The target was an ABM domain-containing protein from Rhodobacterales: MGVIHLTGTLRCAPDQQQNVRDALPDHIALTRAEPGCLEFEVVETAPGLFAVSELFSDQAAFDAHQTRTRASAWFAVSEGMVREYKITTV

The starting binder was a nanobody (VHH): EVQLVESGGGLVQPGGSLTLSCAASGSISSIYLMAWYRQAPGKKRELVAGISRSGKTGRMDSVKGRFTISRDNAKNSVYLQMNSLRAEDTAVYYCAALFYRPSSELYWGQGTLVTVSS

Here is the predicted structure of the unmutated complex.
């Protein structure tokens, strides 16, 4: 039982970059409004490369986030992106 | 390097209250989460409450409504207000800090003992 910490990167193809940038603000706002979301950051550190950092209060909150995300417009926009994540319970 | 110093532990009767304090010093600007953990005799250390850099909080279910975590940025301090204490809350309480990068390793204080007994 503990806080879920996710860190990592997202990479998208050049022709997807603007679609991702356009969709991110709503995805971030909706995620930050979720019960149990303590922090959620996605920052573009180079063209098409995004640093991700997330904190959720427990596993249930993290699972709920995953469920909402799979039903969201963000899921469709982000489907082809390459993800390299590390998830730790702290 | 960060240094965490806990205080405020002691002996209280069931139903009583205590405030635990954790003062942070050193390189604190990159602290992402401040949290209280506790370890009762013969049990694993467990998260009690945490407060993120943005000020959002989380608590374990058994302390919800009884414990409140808060932060004073001017004093670089995190507090755990513990009300309606029960014998089951008896434990060593540890302050912990999580840094944004490079790892998910926690920095730990030395702990402060809370005993709830008649």
């Amino acid at each position: 039982m503990g806080v879920i910490h996710l860190t990592g990167t997202l990479r998208c193809a050049p022709d997807q970059q603007q679609n991702v940038r356009d969709a991110l603000p709503d995805h971030i706002a909706l995620t930050r409004a979720e019960p149990g979301c303590l922090e959620f950051e996605v920052v573009e550190t180079a063209p098409g490369l995004f640093a991700v950092s997330e904190l959720f209060s427990d596993q249930a909150a993290f699972d709920a986030h995953q469920t909402r995300t799979r039903a969201s417009a963000w899921f469709a926009v982000s489907e082809g992106m390459v993800r390299e994540y590390k998830i730790t319970t702290v | 390097e960060v240094q965490l110093v806990e205080s405020g532990g002691g002996l209280v009767q069931p139903g009583g209250s205590l405030t635990l304090s954790c003062a942070a010093s050193g390189s604190i600007s990159s602290i992402y989460l401040m949290a209280w953990y506790r370890q009762a005799p013969g049990k694993k250390r467990e998260l009690v409450a945490g407060i993120s850099r943005s000020g959002k909080t989380g608590r374990m279910d058994s302390v919800k409504g009884r414990f409140t975590i808060s932060r004073d940025n001017a004093k670089n301090s995190v507090y755990l207000q513990m009300n309606s204490l029960r014998a089951e809350d008896t434990a060593v309480y540890y302050c912990a800090a999580l840094f944004y990068r490079p790892s998910s390793e926690l920095y730990w204080g030395q702990g402060t003992l809370v005993t709830v007994s008649s």

The site lay mainly on target β-strands. The binder's CDR2 loop hydrogen-bonded around target Leu38 and Glu39, CDR1 covered a patch including target Val3 and Leu55, and CDR3 reached target His5, Ser53, Thr88 and Val90. Numbering is sequential along each chain, without an antibody scheme. All structures and binding effects, however plausible, were computed rather than measured. Each design was compared with the best so far, termed the parent sequence.

The variant carrying p.Leu33Asn and p.Tyr100Ser was predicted to associate with the target far less readily than the parent sequence. Binder Leu33 had rested against target Val3, and binder Tyr100 against target Ser53. No reliable complex was obtained. Both mutations removed nonpolar surface, a plausible cost, but their effects could not be separated.

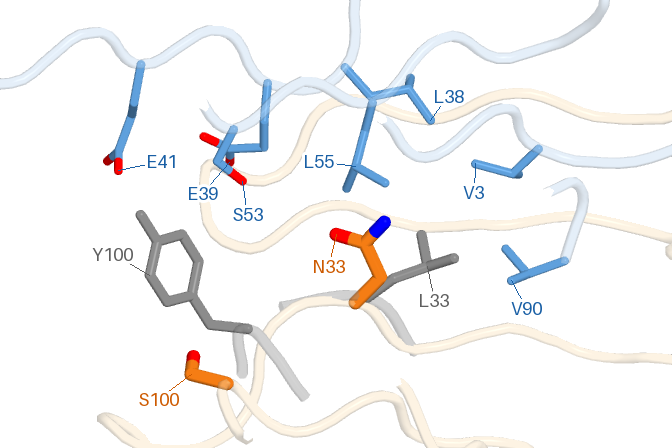
Overlay of p.Leu33Asn and p.Tyr100Ser on the parent pose, with old side chains gray, new ones orange, and target residues, including Val3 and Ser53, blue. Only one of the repeated predictions is pictured each time, with dashes for its possible hydrogen bonds; some don't hold up in repeat predictions, and the text doesn't count them.

For p.Ser52His with p.Lys56Met, the prediction was worse binding. Binder Ser52 had hydrogen-bonded to target Glu39 and the Leu38 backbone, and binder Lys56 to the backbone of target Arg32 and Cys37. The new contacts were uncertain, but a methionine side chain could not have donated lysine's hydrogen bonds.

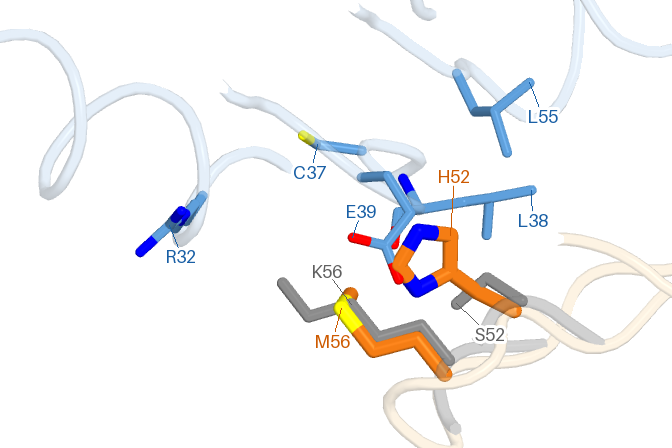
Overlay of p.Ser52His and p.Lys56Met on the parent pose, near target Arg32, Cys37, Leu38 and Glu39.

In modelled binding, p.Ser54Lys made the binder far inferior to the parent sequence. Binder Ser54 had hydrogen-bonded to the target Leu38 backbone and, through both side chain and backbone, to target Glu39. The variant could not be placed reliably. Although its charge complemented glutamate, lysine was presumably too long to reproduce these close-range bonds.

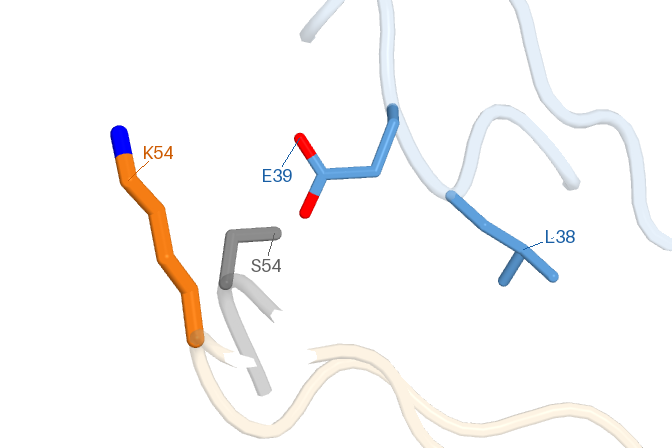
Overlay of p.Ser54Lys on the parent pose, near target Leu38 and Glu39.

The design combining p.Leu33Met and p.Ser52Lys lost much predicted affinity. It altered the binder side chains facing target Val3 and target Leu38 and Glu39, respectively, and its bound position was unresolved. Lysine may have crowded the serine's hydrogen-bond network, although a cost from methionine could not be excluded.

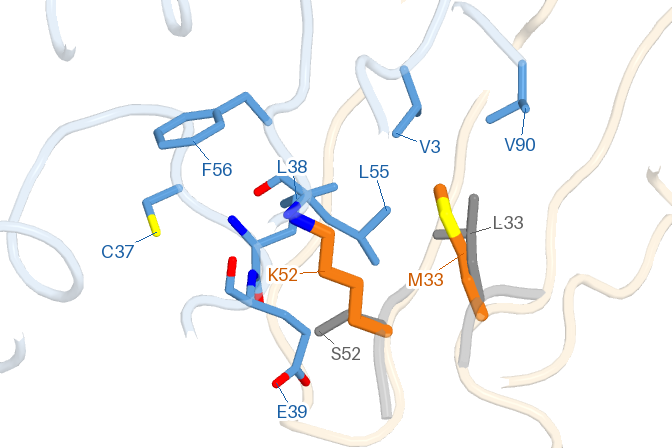
Overlay of p.Leu33Met and p.Ser52Lys on the parent pose, near target Val3, Leu38 and Glu39.

When p.Leu33Met and p.Ser54His were introduced, computed affinity fell. No dependable geometry emerged. A rigid histidine ring probably substituted poorly for the small hydroxyl bridging target Leu38 and Glu39, but the methionine again confounded the comparison.

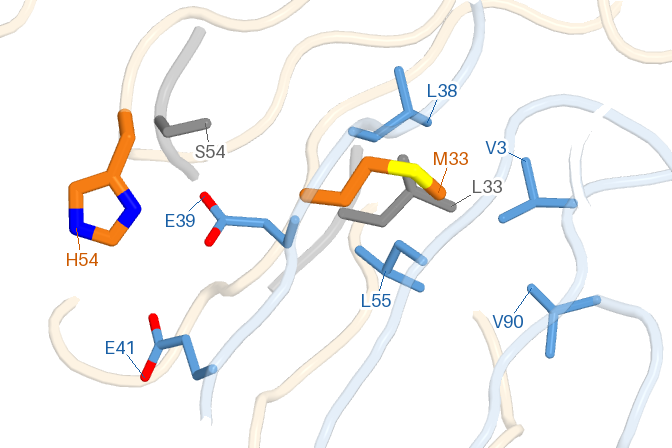
Mutations p.Leu33Met and p.Ser54His beside target Val3, Leu38 and Glu39.

The p.Pro102Leu variant was predicted to be a stronger binder than the parent sequence, and replaced it. Binder Pro102, in CDR3, had made no stable contact, whereas leucine lay against target Thr7. The binder also gained a hydrogen bond from its Arg101 backbone to target His5, and packing from Leu33 and Leu47 to target Leu55 and Val3, respectively. Binder Tyr32 lost its packing against target His5, as did binder Tyr100 against target Ser53. Removing proline's backbone constraint may have let the loop settle differently.

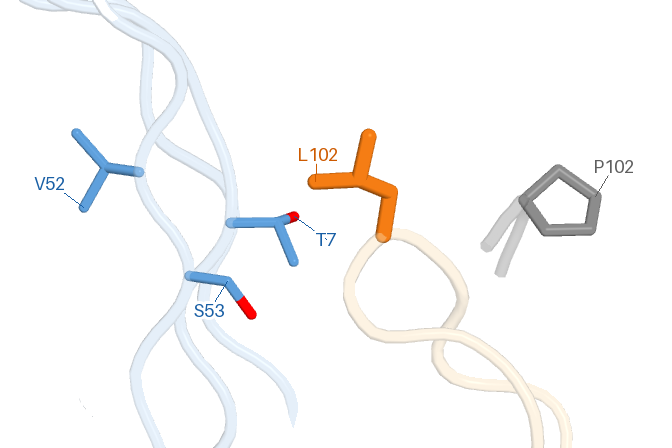
Mutation p.Pro102Leu near target Thr7, Val52 and Ser53, with the earlier binder overlaid on the new pose.

With p.Arg53Ser and p.Leu98Thr, the binder was expected to associate far less readily than the parent sequence. Binder Arg53 had formed a salt bridge with target Glu41 and a backbone hydrogen bond to target Glu39, while binder Leu98 had covered target His5. The complex was poorly defined. Loss of the positive charge, the nonpolar bulk or both could have been responsible.

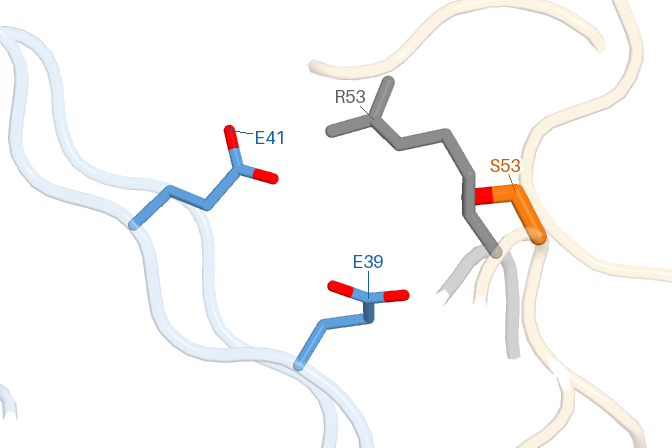
Mutation p.Arg53Ser beside target Glu39 and Glu41.

For p.Tyr32Leu with p.Gly58Val, the prediction was better binding, and both were carried forward. Binder Tyr32 had packed against target Glu39 and Leu55 and hydrogen-bonded to target Ser53; leucine only grazed these residues and target His5. Binder Val58 settled against target Ser57, which glycine had scarcely reached. Binder Tyr100 regained its contact, while those recently acquired by binder Leu33, Leu47 and Arg101 disappeared. Valine's added surface may have outweighed these losses, but neither mutation was tested alone.

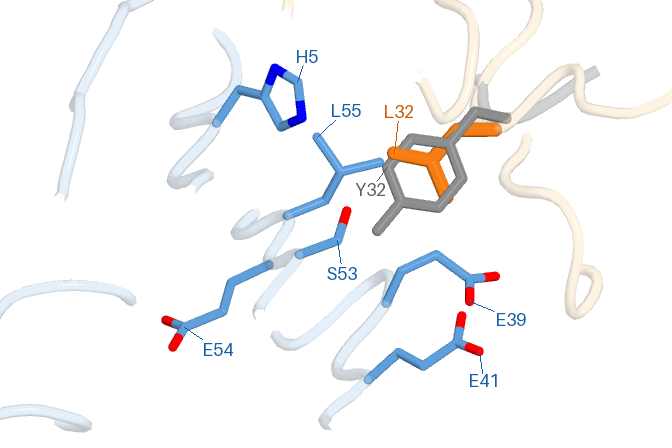
Mutation p.Tyr32Leu beside target His5, Glu39, Ser53 and Leu55.

In modelled binding, p.Leu102Glu with p.Ser103Thr left the binder on par with the parent sequence, which was retained. Binder Leu102 no longer held a persistent contact, and glutamate made none either. Both serine and threonine at binder position 103 merely brushed target His5. This tolerance suggested that the earlier gain at position 102 owed more to removing proline than to adding leucine.

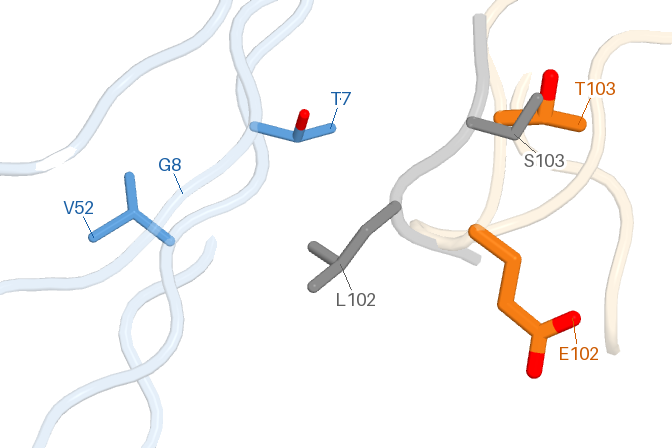
Mutations p.Leu102Glu and p.Ser103Thr near target Thr7, Gly8 and Val52.

The p.Ser52His variant lost substantial predicted affinity. Histidine preserved the serine's contacts with target Leu38 and Glu39, but its neighbours suffered. The backbones of binder Arg53 and Ser54 released target Glu39, and Ser54 also lost its bond to target Leu38. A new salt bridge from binder Arg53 to target Glu39 and extra framework packing did not compensate. The larger ring apparently displaced the adjoining turn.

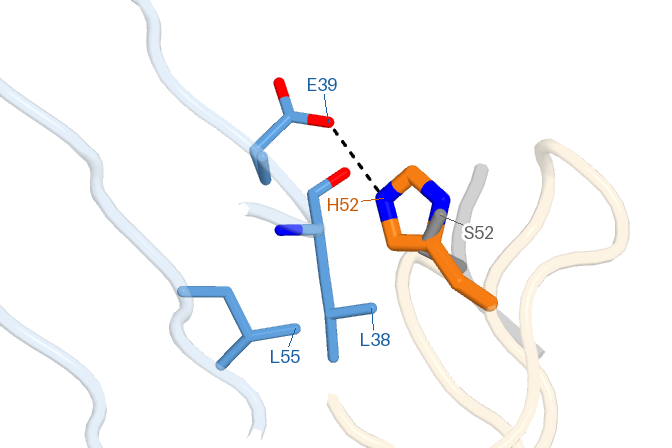
Mutation p.Ser52His beside target Leu38, Glu39 and Leu55.

When p.Phe99Trp and p.Ser104His were introduced, computed affinity rose, and this design became the parent sequence. Binder Ser104 had hydrogen-bonded to target His5 and Thr88. Histidine spread across target His5, Thr7, Lys86 and Thr88, hydrogen-bonding to both threonines, a good use of a polar ring on a polar surface. Binder Tyr37 gained packing against target Val90, while binder Tyr100 left target Ser53. Neither aromatic residue at binder position 99 engaged the target consistently, so histidine was the likelier contributor, although an indirect effect of tryptophan remained possible.

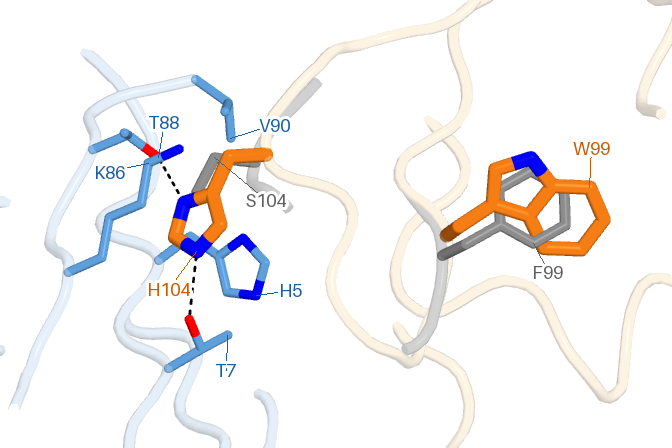
Mutations p.Phe99Trp and p.Ser104His with target His5, Thr7, Lys86 and Thr88.

The variant with p.Ser52His and p.Lys56Leu was predicted to be a much weaker binder than the parent sequence. It gave no trustworthy pose. Histidine at binder position 52 had already been costly alone, and leucine lacked the amine with which lysine could bond to the backbone of target Arg32 and Cys37.

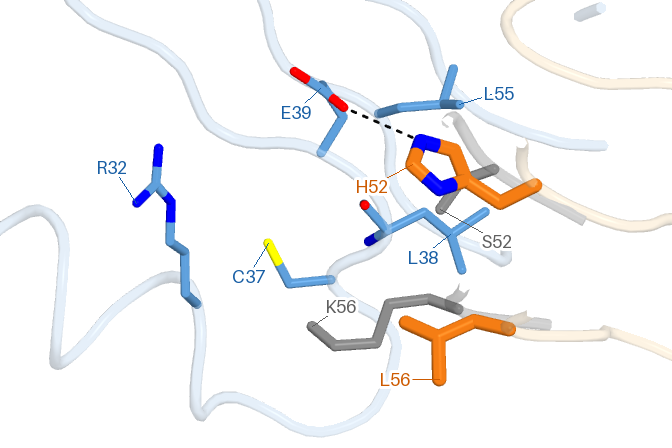
Mutations p.Ser52His and p.Lys56Leu beside target Arg32, Cys37, Leu38 and Glu39.

The p.Ser52Arg variant was expected to associate far less readily than the parent sequence. Its contacts could not be assigned. Like histidine and lysine, arginine was much larger than the serine tucked against target Leu38 and Glu39, suggesting that fit mattered more here than complementary charge.

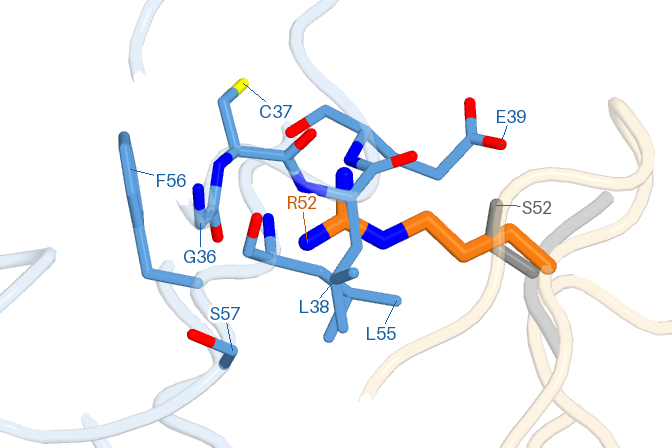
Overlay of p.Ser52Arg on the parent pose, near target Leu38, Glu39 and Leu55.

For p.His104Asn with p.Leu106Phe, the prediction was far worse binding. Asparagine hydrogen-bonded to target His5 but gave up the ring's packing and its bonds to target Thr7 and Thr88. Phenylalanine, though also nonpolar, did not maintain the contact of binder Leu106 with target Val90. Both losses probably contributed.

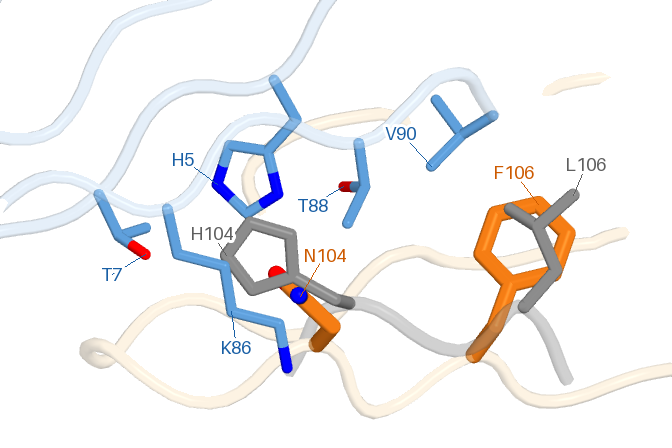
Mutations p.His104Asn and p.Leu106Phe with target His5, Thr7, Thr88 and Val90.

In modelled binding, p.His104Asp made the binder inferior to the parent sequence. Aspartate formed a salt bridge with target Lys86 but lost target His5, Thr7 and Thr88, and binder Leu32 also drew away from target His5. The charge pair seemingly could not replace histidine's broader fit.

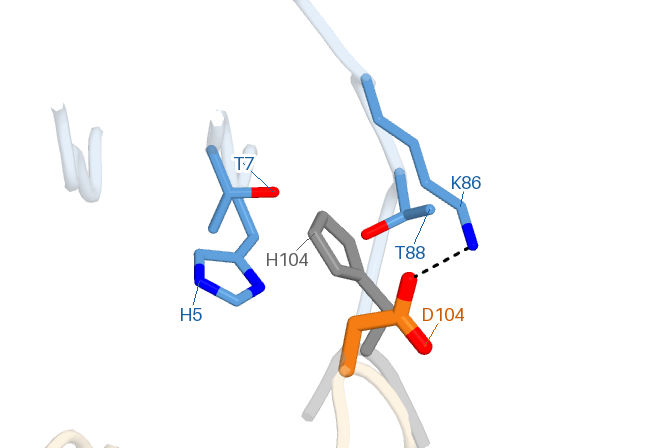
Mutation p.His104Asp beside target His5, Thr7, Lys86 and Thr88.

The design combining p.Leu33Val and p.Val58Tyr dropped sharply in predicted affinity. Its bound arrangement was uncertain. Valine may have been too short to reach target Val3, or tyrosine too large for the space beside target Ser57.

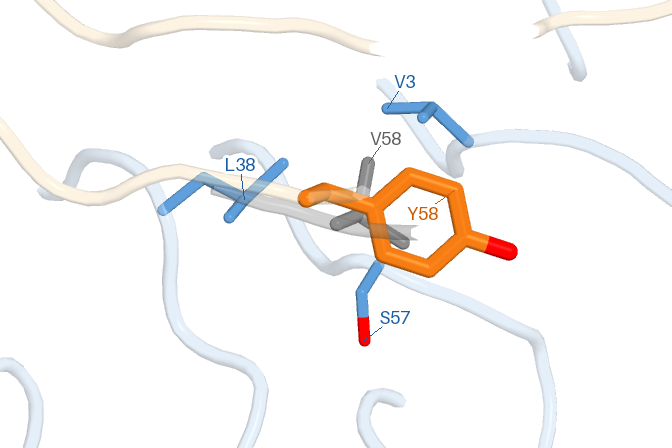
Mutation p.Val58Tyr with target Val3, Leu38 and Ser57.

The best design overall, predicted to bind far better than the start, carried p.Tyr32Leu, p.Gly58Val, p.Phe99Trp, p.Pro102Leu and p.Ser104His: EVQLVESGGGLVQPGGSLTLSCAASGSISSILLMAWYRQAPGKKRELVAGISRSGKTVRMDSVKGRFTISRDNAKNSVYLQMNSLRAEDTAVYYCAALWYRLSHELYWGQGTLVTVSS

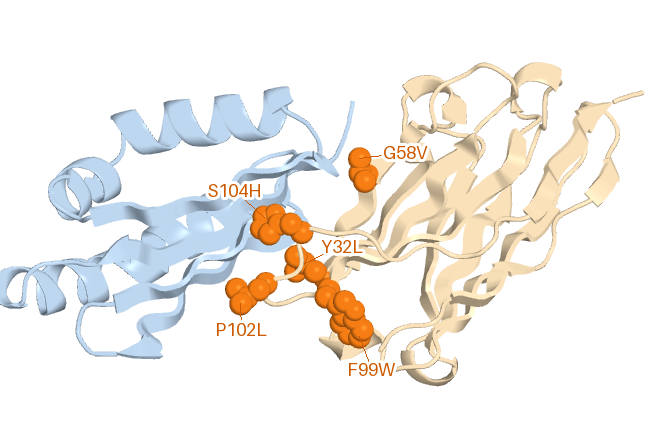
The final complex, with the target pale blue, the binder pale orange, and side chains differing from the start as orange spheres.

Its interface was modelled with confidence. The predictions favoured a CDR2 fitted closely to target Leu38 and Glu39, with small hydroxyl side chains at binder positions 52 and 54. Binder Arg53 paired with target Glu41, and binder Lys56 bonded to the target backbone. Around this polar core, the predictions favoured medium-sized aliphatic binder residues, although these were varied only in combination: Leu32 against target His5, Glu39 and Leu55, Leu33 against target Val3, Val58 against target Ser57, and Leu98 and Leu106 against target Val90, which framework Tyr37 also held. In CDR3, they favoured histidine at position 104 and a residue such as leucine or glutamate in place of proline at 102. The changes to avoid, by the same predictions, were bulky residues at binder positions 52 and 54, even positively charged ones, and the exchange of histidine's broad contact at 104 for a salt bridge.